# Notes on a Minibinder for a DUF3247 Family Protein

The target is a DUF3247 family protein from *Pseudoxanthomonas composti*.

Target sequence: MTKVTNHTATDPASVEQLRALQLELDAEGKFEFHMRDQTVFKGTVVERPAVVLGVDGDGQEGFNGLVRVDAEDGQSRLIKLEDITRVVRLGSA

Starting binder, the first baseline: SEEEELRRMLEEIIREIRETGRTELYEKYKDDLKEVLKDPELRHYFYKALKQAREMYEESKRRPSRFRPSPETVFAVAMEAVIALLRRRRQQ

Here is the predicted structure of the unmutated complex.
Amino acid sequence: MTKVTNHTATDPASVEQLRALQLELDAEGKFEFHMRDQTVFKGTVVERPAVVLGVDGDGQEGFNGLVRVDAEDGQSRLIKLEDITRVVRLGSA
Amino acid sequence: SEEEELRRMLEEIIREIRETGRTELYEKYKDDLKEVLKDPELRHYFYKALKQAREMYEESKRRPSRFRPSPETVFAVAMEAVIALLRRRRQQ
Repeated sequence: MTKVTNHTATDPASVEQLRALQLELDAEGKFEFHMRDQTVFKGTVVERPAVVLGVDGDGQEGFNGLVRVDAEDGQSRLIKLEDITRVVRLGSA
Repeated sequence: SEEEELRRMLEEIIREIRETGRTELYEKYKDDLKEVLKDPELRHYFYKALKQAREMYEESKRRPSRFRPSPETVFAVAMEAVIALLRRRRQQ
């Protein structure tokens, strides 16, 4: 993740996308992540993703989604679901 | 009080993080945490997110799977829930 987003999910469509990603990633496994900045990378989800109420830079309430991903280089990263456009499940971990 | 209970929850989570020895995310945010706790609005949203994340962790303990968030992740999720507003206020 090279781009920090100031987004929270406030509209119904964005919330539905966060929930869809939460459900897709709520399984231990290896995934290919397609990001809003058009990068693609692989990693393993080993913890259930979280969606919590947060606040954006303008003080507006919205939902933040996060998932912890163990990258192939051995580093663990916390990735915002809002930064993901789609995922592809590659297999079991 | 509710806030006192939330403060105790935060202290418990921090203790759990130290016990795991996996502190990278805590060290990343610990100075931000000090600022968050001084600002009533940031503190409110932080504790709300922390409680939500902690409850997901506790619910996961009842499952047969090892697929559950660590205390470090619980803390980091709550910090990220407020980090945009914190950063905006630093620029003022």

Every structure and every change in binding described here is computed; nothing has been measured.

## L85T

Binding of the target by this binder after L85T is predicted to deteriorate. Residue 85 lies on the binder's helix 4, where the baseline's Leu85 packs against the target's Val55. Thr85 gives up that contact and instead hydrogen-bonds to the backbone of the target's Asp56. The likely reason is that a short, polar side chain fills the greasy spot beside Val55 poorly. Binder contacts to the target's Glu61, Arg68 and Asp56 also drop out elsewhere. The baseline keeps Leu85.

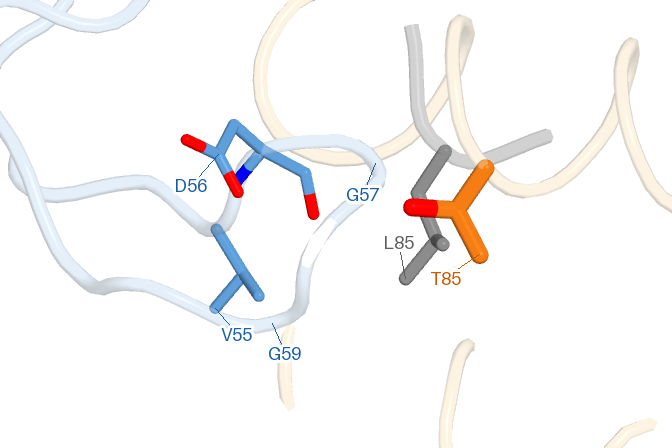
Close-up of L85T, old side chain gray and new one orange, with the target's Val55, Asp56, Gly57 and Gly59 in blue. In every panel, a dashed line is a polar contact in that particular model; a bond that most other predictions lack is treated as absent in the text.

## L85M

Flag on L85M: possible no-op for affinity, by prediction. This variant returns to the same helix 4 position with a side chain that is longer and more flexible than leucine but still hydrophobic. Met85 packs against the target's Val55, just as Leu85 does. Keeping the hydrophobic contact probably keeps the binding. With no predicted gain, the mutation is not carried forward.

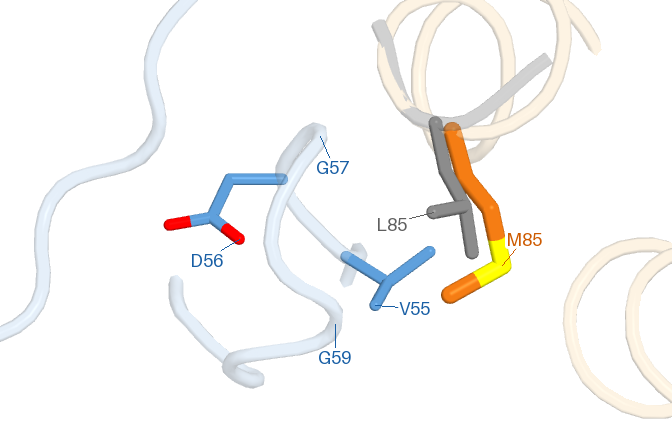
Close-up of L85M beside the target's Val55, Asp56, Gly57 and Gly59.

## E59R

For E59R, predicted binding holds steady versus the baseline. Glu59 sits on the binder's helix 3 and has no steady contact with the target. Arg59 has none either, even though the charge is reversed. A side chain that does not settle on the target has little direct way to change binding, which plausibly explains the result. Glu59 stays.

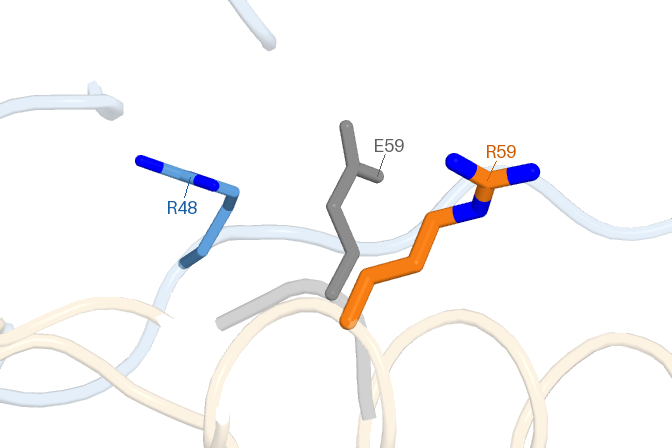
Close-up of E59R, with the target's Arg48 drawn.

## A84V

The A84V variant of the binder is predicted to keep its affinity. On helix 4, the baseline's Ala84 packs against the target's Asp56. The larger Val84 reaches further, touching the target's Asn6 and His7 as well as Asp56. Meanwhile, the binder's Thr73 loses its hydrogen bond to the target's Arg68, and its Glu80 no longer packs on the target's Leu66. Perhaps these losses offset the added contact. Ala84 remains in the baseline.

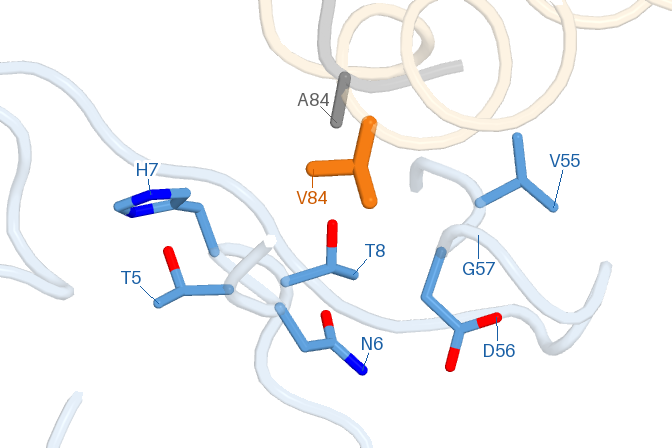
Close-up of A84V, with the target's Thr5, Asn6, His7, Thr8, Val55, Asp56 and Gly57 drawn.

## R63Y

In simulations of the complex with the target, the R63Y variant is predicted to bind as favorably as the baseline. The binder's Arg63, in a loop, lies close to the target's Arg48, so two positive charges face each other. Tyr63 removes the like charge and packs on Arg48 instead. That looks better on paper, yet no gain is predicted; perhaps the original repulsion costs little here. The baseline is unchanged.

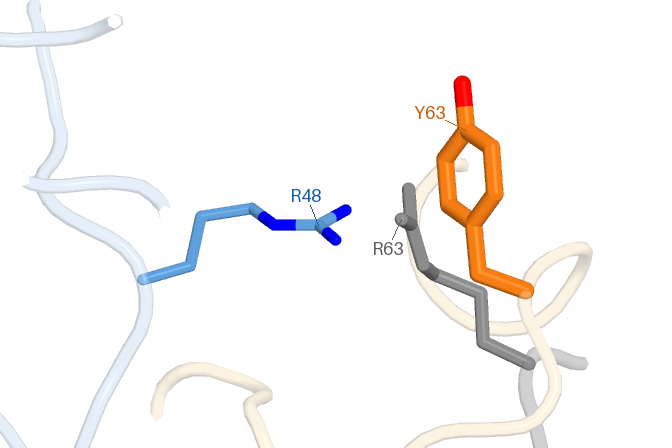
Close-up of R63Y beside the target's Arg48.

## E59M

With E59M in place, the binder is predicted to match the baseline. This is the helix 3 position already tried with arginine, now given a hydrophobic side chain. Neither Glu59 nor Met59 holds a steady contact with the target. The same inference serves: without a partner on the target, the chemistry of this side chain matters little. Glu59 stays.

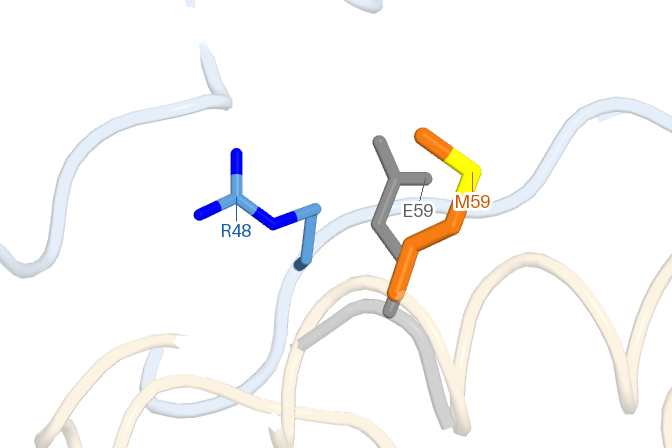
Close-up of E59M, with the target's Arg48 drawn.

## R63K

Binding of the target by this binder after R63K is predicted to remain comparable. The mutation keeps the positive charge in the binder's loop, but Lys63 has no steady contact with the target, whereas Arg63 sits near the target's Arg48. On helix 3, the binder's Ala49 also loses its packing on the target's Val52 in this model. Since neither Tyr63 nor Lys63 shifts the prediction, the position seems tolerant. Arg63 is retained.

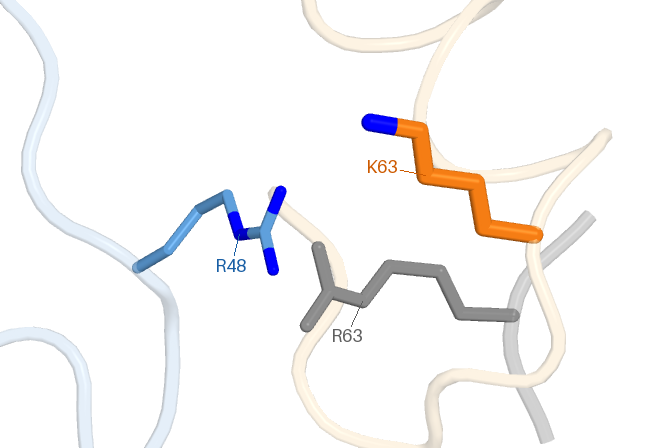
Close-up of R63K near the target's Arg48.

## A49N

Flag on A49N: possible affinity loss, and a large one by prediction. Ala49, on helix 3, is a small residue packed against the target's Val52. Asn49 trades that contact for a hydrogen bond to the backbone of the target's Leu53. The neighboring binder residue Gln52 then loses both its packing on Val52 and its own hydrogen bond to the Leu53 backbone. A bulkier, polar side chain probably disturbs a close-fitting hydrophobic patch. A new salt bridge between the binder's Arg22 and the target's Asp70 does not rescue the prediction. Ala49 stays.

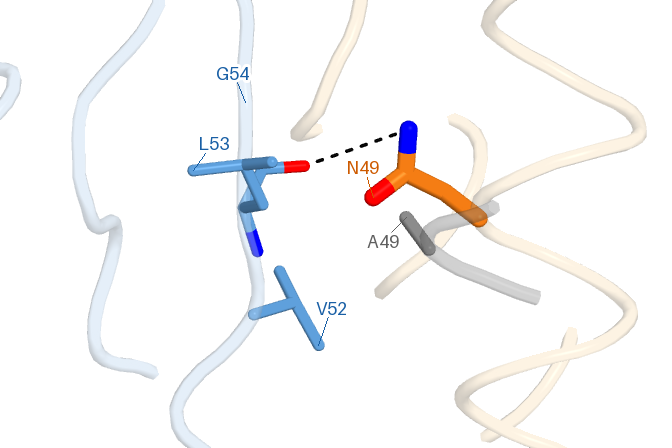
Close-up of A49N, with the target's Val52, Leu53 and Gly54 drawn.

## K48R

For K48R, predicted binding improves over the baseline. On helix 3, the binder's Lys48 makes only marginal contact with the target's Leu53. Arg48 packs on Leu53 properly and also forms a salt bridge with the target's Glu61. Pairing opposite charges while gaining packing is a plausible source of the improvement. The mutation is carried forward: the baseline now contains Arg48, not to be confused with the target's own Arg48.

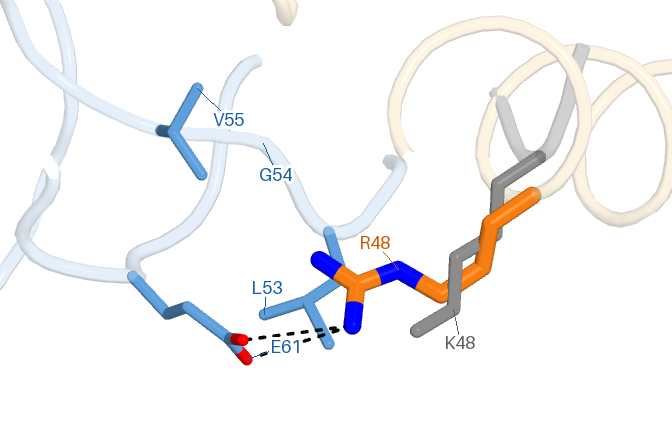
Close-up of K48R, with the target's Leu53, Gly54, Val55 and Glu61 drawn.

## T73L

The T73L variant of the binder is predicted to gain affinity over the K48R baseline. Thr73, on helix 4, hydrogen-bonds to the target's Glu47. Leu73 drops that bond and packs on the target's Glu47, Ala50 and Leu66. The likely benefit is hydrophobic: a larger, greasy side chain covers two nonpolar target residues that threonine does not contact. This mutation is carried forward too, so the baseline now holds both K48R and T73L.

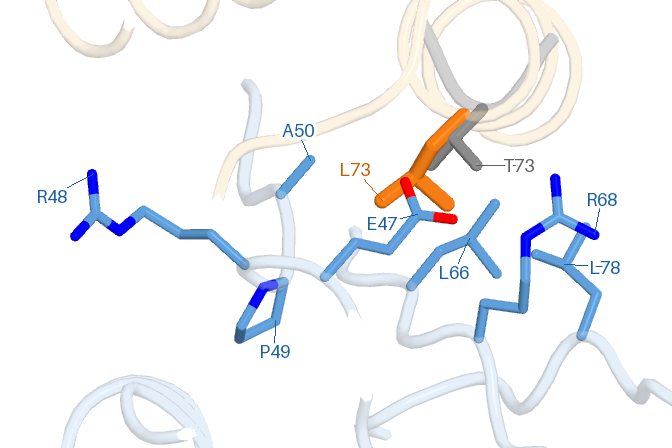
Close-up of T73L, with the target's Glu47, Arg48, Pro49, Ala50, Leu66, Arg68 and Leu78 drawn.

## V77N

In simulations of the complex with the target, the V77N variant is predicted to bind less favorably than the baseline. Val77, on helix 4, packs on the target's Ala50, Val52 and Leu66. Asn77 still touches Val52 and Leu66 but loses Ala50, as does the binder's Leu73. Putting a polar side chain against nonpolar residues probably carries a cost. Several new contacts appear elsewhere, including hydrogen bonds from the binder's Phe67 and Arg68 to the target's Arg48, without reversing the prediction. Val77 stays.

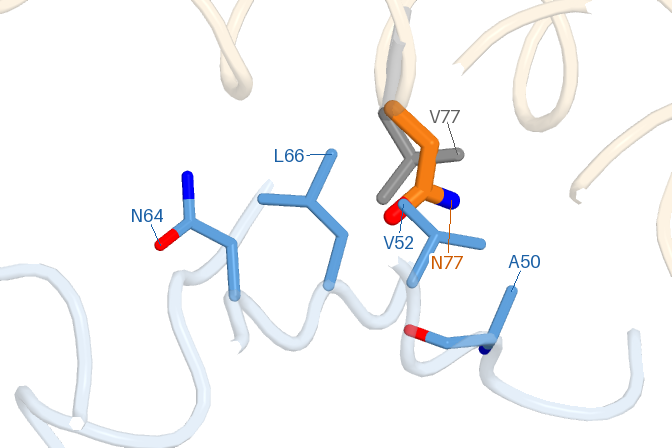
Close-up of V77N, with the target's Ala50, Val52, Asn64 and Leu66 drawn.

## A49V

With A49V in place, the binder is predicted to underperform the baseline by a wide margin. Unlike Asn49, Val49 is hydrophobic, yet it makes only slight contact with the target's Val52, where Ala49 packs well. The binder's Arg48 also loses its packing on the target's Leu53 and its salt bridge with Glu61, and the backbone hydrogen bond between the binder's Ala81 and the target's Val55 disappears. Size is the plausible common problem: both replacements here are larger than alanine. Ala49 remains.

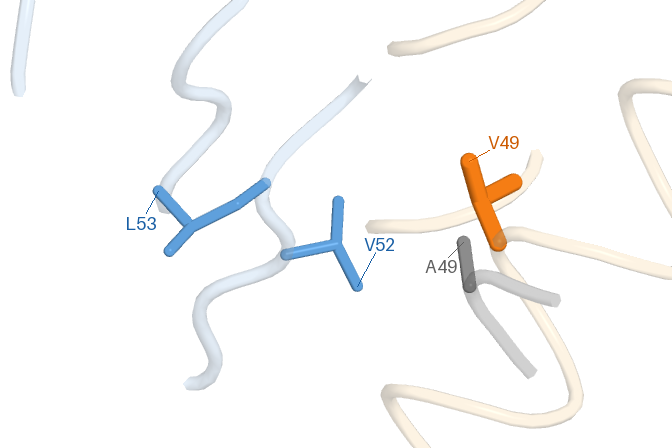
Close-up of A49V beside the target's Val52 and Leu53.

## S70N

Binding of the target by this binder after S70N is predicted to deteriorate. In the loop before helix 4, Ser70 hydrogen-bonds to the target's Glu47 through both its backbone and its side chain. Asn70 keeps a side-chain hydrogen bond and packs on Glu47, but the backbone one is lost. The binder's Pro69 and Leu73 also lose their packing on the target's Arg48 and Glu47, respectively. The larger side chain may unsettle a compact arrangement. Ser70 is kept.

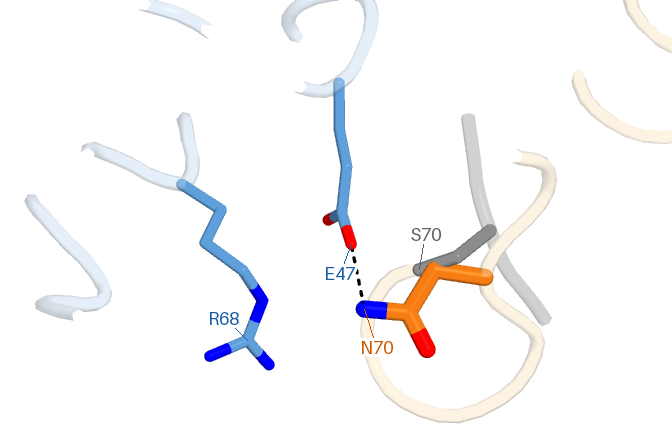
Close-up of S70N, with the target's Glu47 and Arg68 drawn.

## A84Q

Flag on A84Q: possible no-op for affinity, again by prediction. In the current baseline, Ala84 on helix 4 packs on the target's Asn6 and Asp56. Gln84 still packs on Asp56 and hydrogen-bonds to the backbone of Asn6. Both valine and glutamine are thus accommodated here, perhaps because this part of the interface has room for a larger side chain. Ala84 stays.

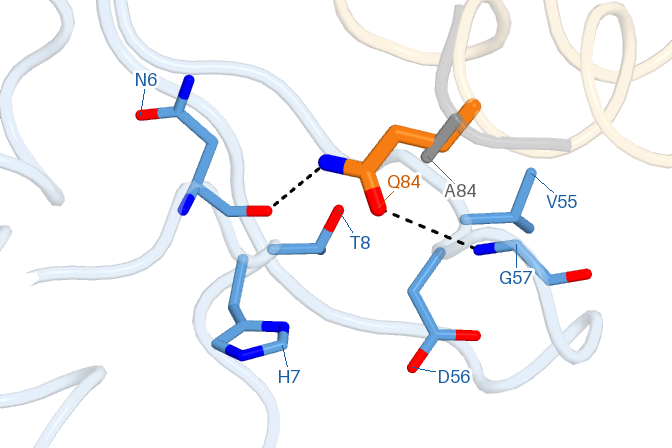
Close-up of A84Q, with the target's Asn6, His7, Thr8, Val55, Asp56 and Gly57 drawn.

## R88M

For R88M, predicted binding holds steady versus the baseline. Arg88, on helix 4, packs on the target's Gly57 and forms a salt bridge with Asp58. Met88 cannot make that salt bridge, but it keeps the Gly57 contact and adds packing on the target's Val4. One kind of contact may simply make up for the other. Arg88 is retained.

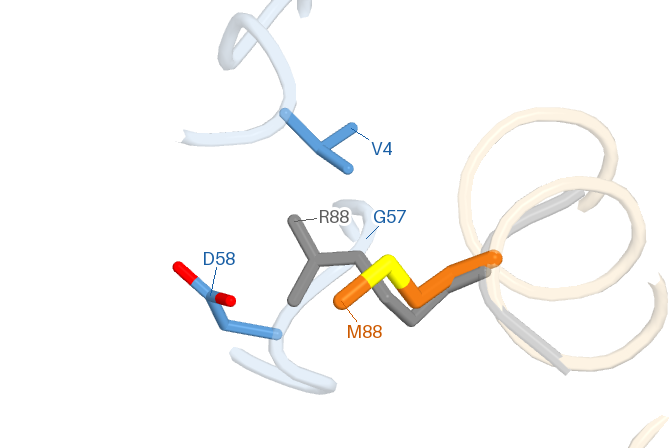
Close-up of R88M, with the target's Val4, Gly57 and Asp58 drawn.

## L73H

The L73H variant of the binder is predicted to lose affinity against the baseline. The mutation revisits the helix 4 position where leucine replaced threonine. His73 packs on the target's Glu47, Leu66 and Val67 and hydrogen-bonds to the backbones of Arg48 and Leu66, but it no longer packs on Ala50. Despite the longer list of contacts, a more polar ring is probably a poorer match than leucine for this largely nonpolar spot. Leu73 stays.

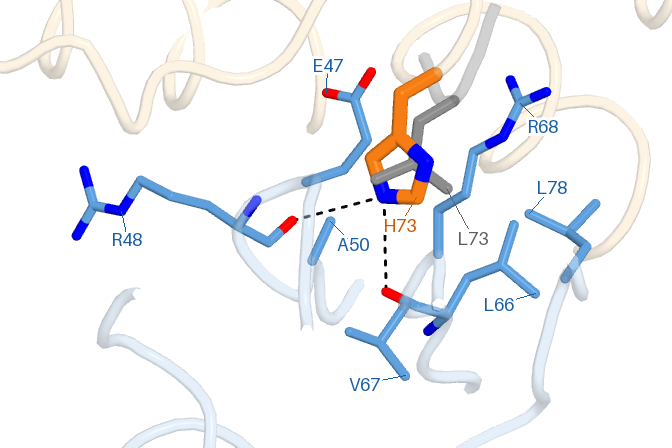
Close-up of L73H, with the target's Glu47, Arg48, Ala50, Leu66, Val67, Arg68 and Leu78 drawn.

## A81T

In simulations of the complex with the target, the A81T variant is predicted to bind far less favorably than the baseline. Ala81, on helix 4, shares a backbone-to-backbone hydrogen bond with the target's Val55. Thr81 keeps it and adds packing on the target's Gly54 and Asn64. The contacts alone therefore do not explain the loss; crowding by the larger side chain is a tentative guess. Ala81 remains.

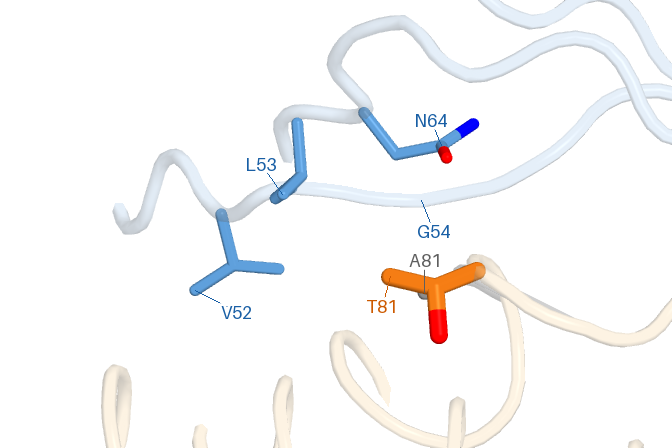
Close-up of A81T, with the target's Val52, Leu53, Gly54 and Asn64 drawn.

## L85F

With L85F in place, the binder is predicted to underperform the baseline, and by a large margin. Leu85 packs on the target's Val55; Phe85 loses that contact and only grazes Asp56. The binder's Arg48 lets go of the target's Leu53 and Glu61, and Ala81 loses its backbone hydrogen bond with Val55. The bulky, rigid ring probably does not fit where leucine and methionine do. Leu85 stays.

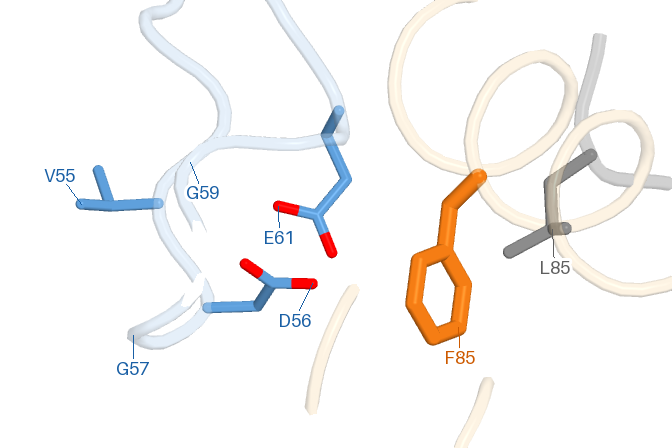
Close-up of L85F, with the target's Val55, Asp56, Gly57, Gly59 and Glu61 drawn.

## The Best Design

The best design overall is the start plus K48R + T73L, and its predicted binding is far better than the starting binder's.

Final binder: SEEEELRRMLEEIIREIRETGRTELYEKYKDDLKEVLKDPELRHYFYRALKQAREMYEESKRRPSRFRPSPELVFAVAMEAVIALLRRRRQQ

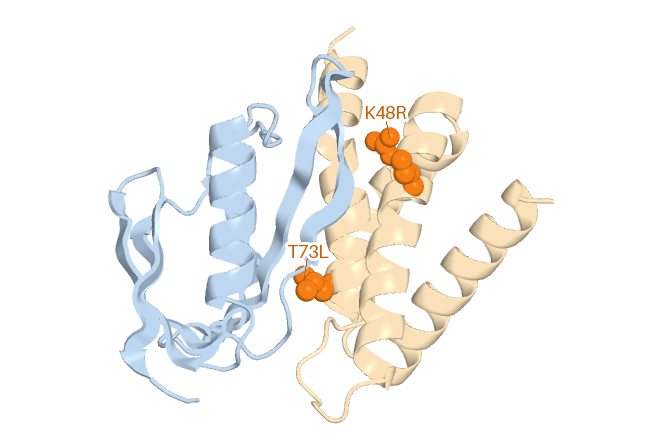
The whole final complex, target in pale blue and binder in pale orange, with the side chains that differ from the start shown as orange spheres.

## What This Target Wants from a Binder

The predictions favor a binder whose helices 3 and 4 cover the target's nonpolar stretch from Ala50 to Val55, together with Leu66. Position 73 favors leucine over threonine or histidine, and position 77 favors valine over asparagine. Position 85 wants a flexible, medium-sized hydrophobic side chain: leucine and methionine serve equally, while threonine is too polar or too short and phenylalanine probably too bulky.

Charge helps where it finds a partner. At position 48, arginine is favored over lysine, with the target's Glu61 and Leu53 both in reach. At position 88, the salt bridge to Asp58 appears replaceable by hydrophobic packing.

Small residues deserve protection. Alanine is strongly favored at 49 and 81 over every replacement tried, and serine at 70 over asparagine, though the reason at 81 remains unclear. Positions 59, 63 and 84 tolerate the changes tested, so they offer freedom rather than expected gains.

The main things to avoid are extra bulk at 49 and 81, and polar side chains facing the nonpolar stretch. A longer list of contacts is no guarantee either: L73H and A81T both add some and are still predicted to bind less well.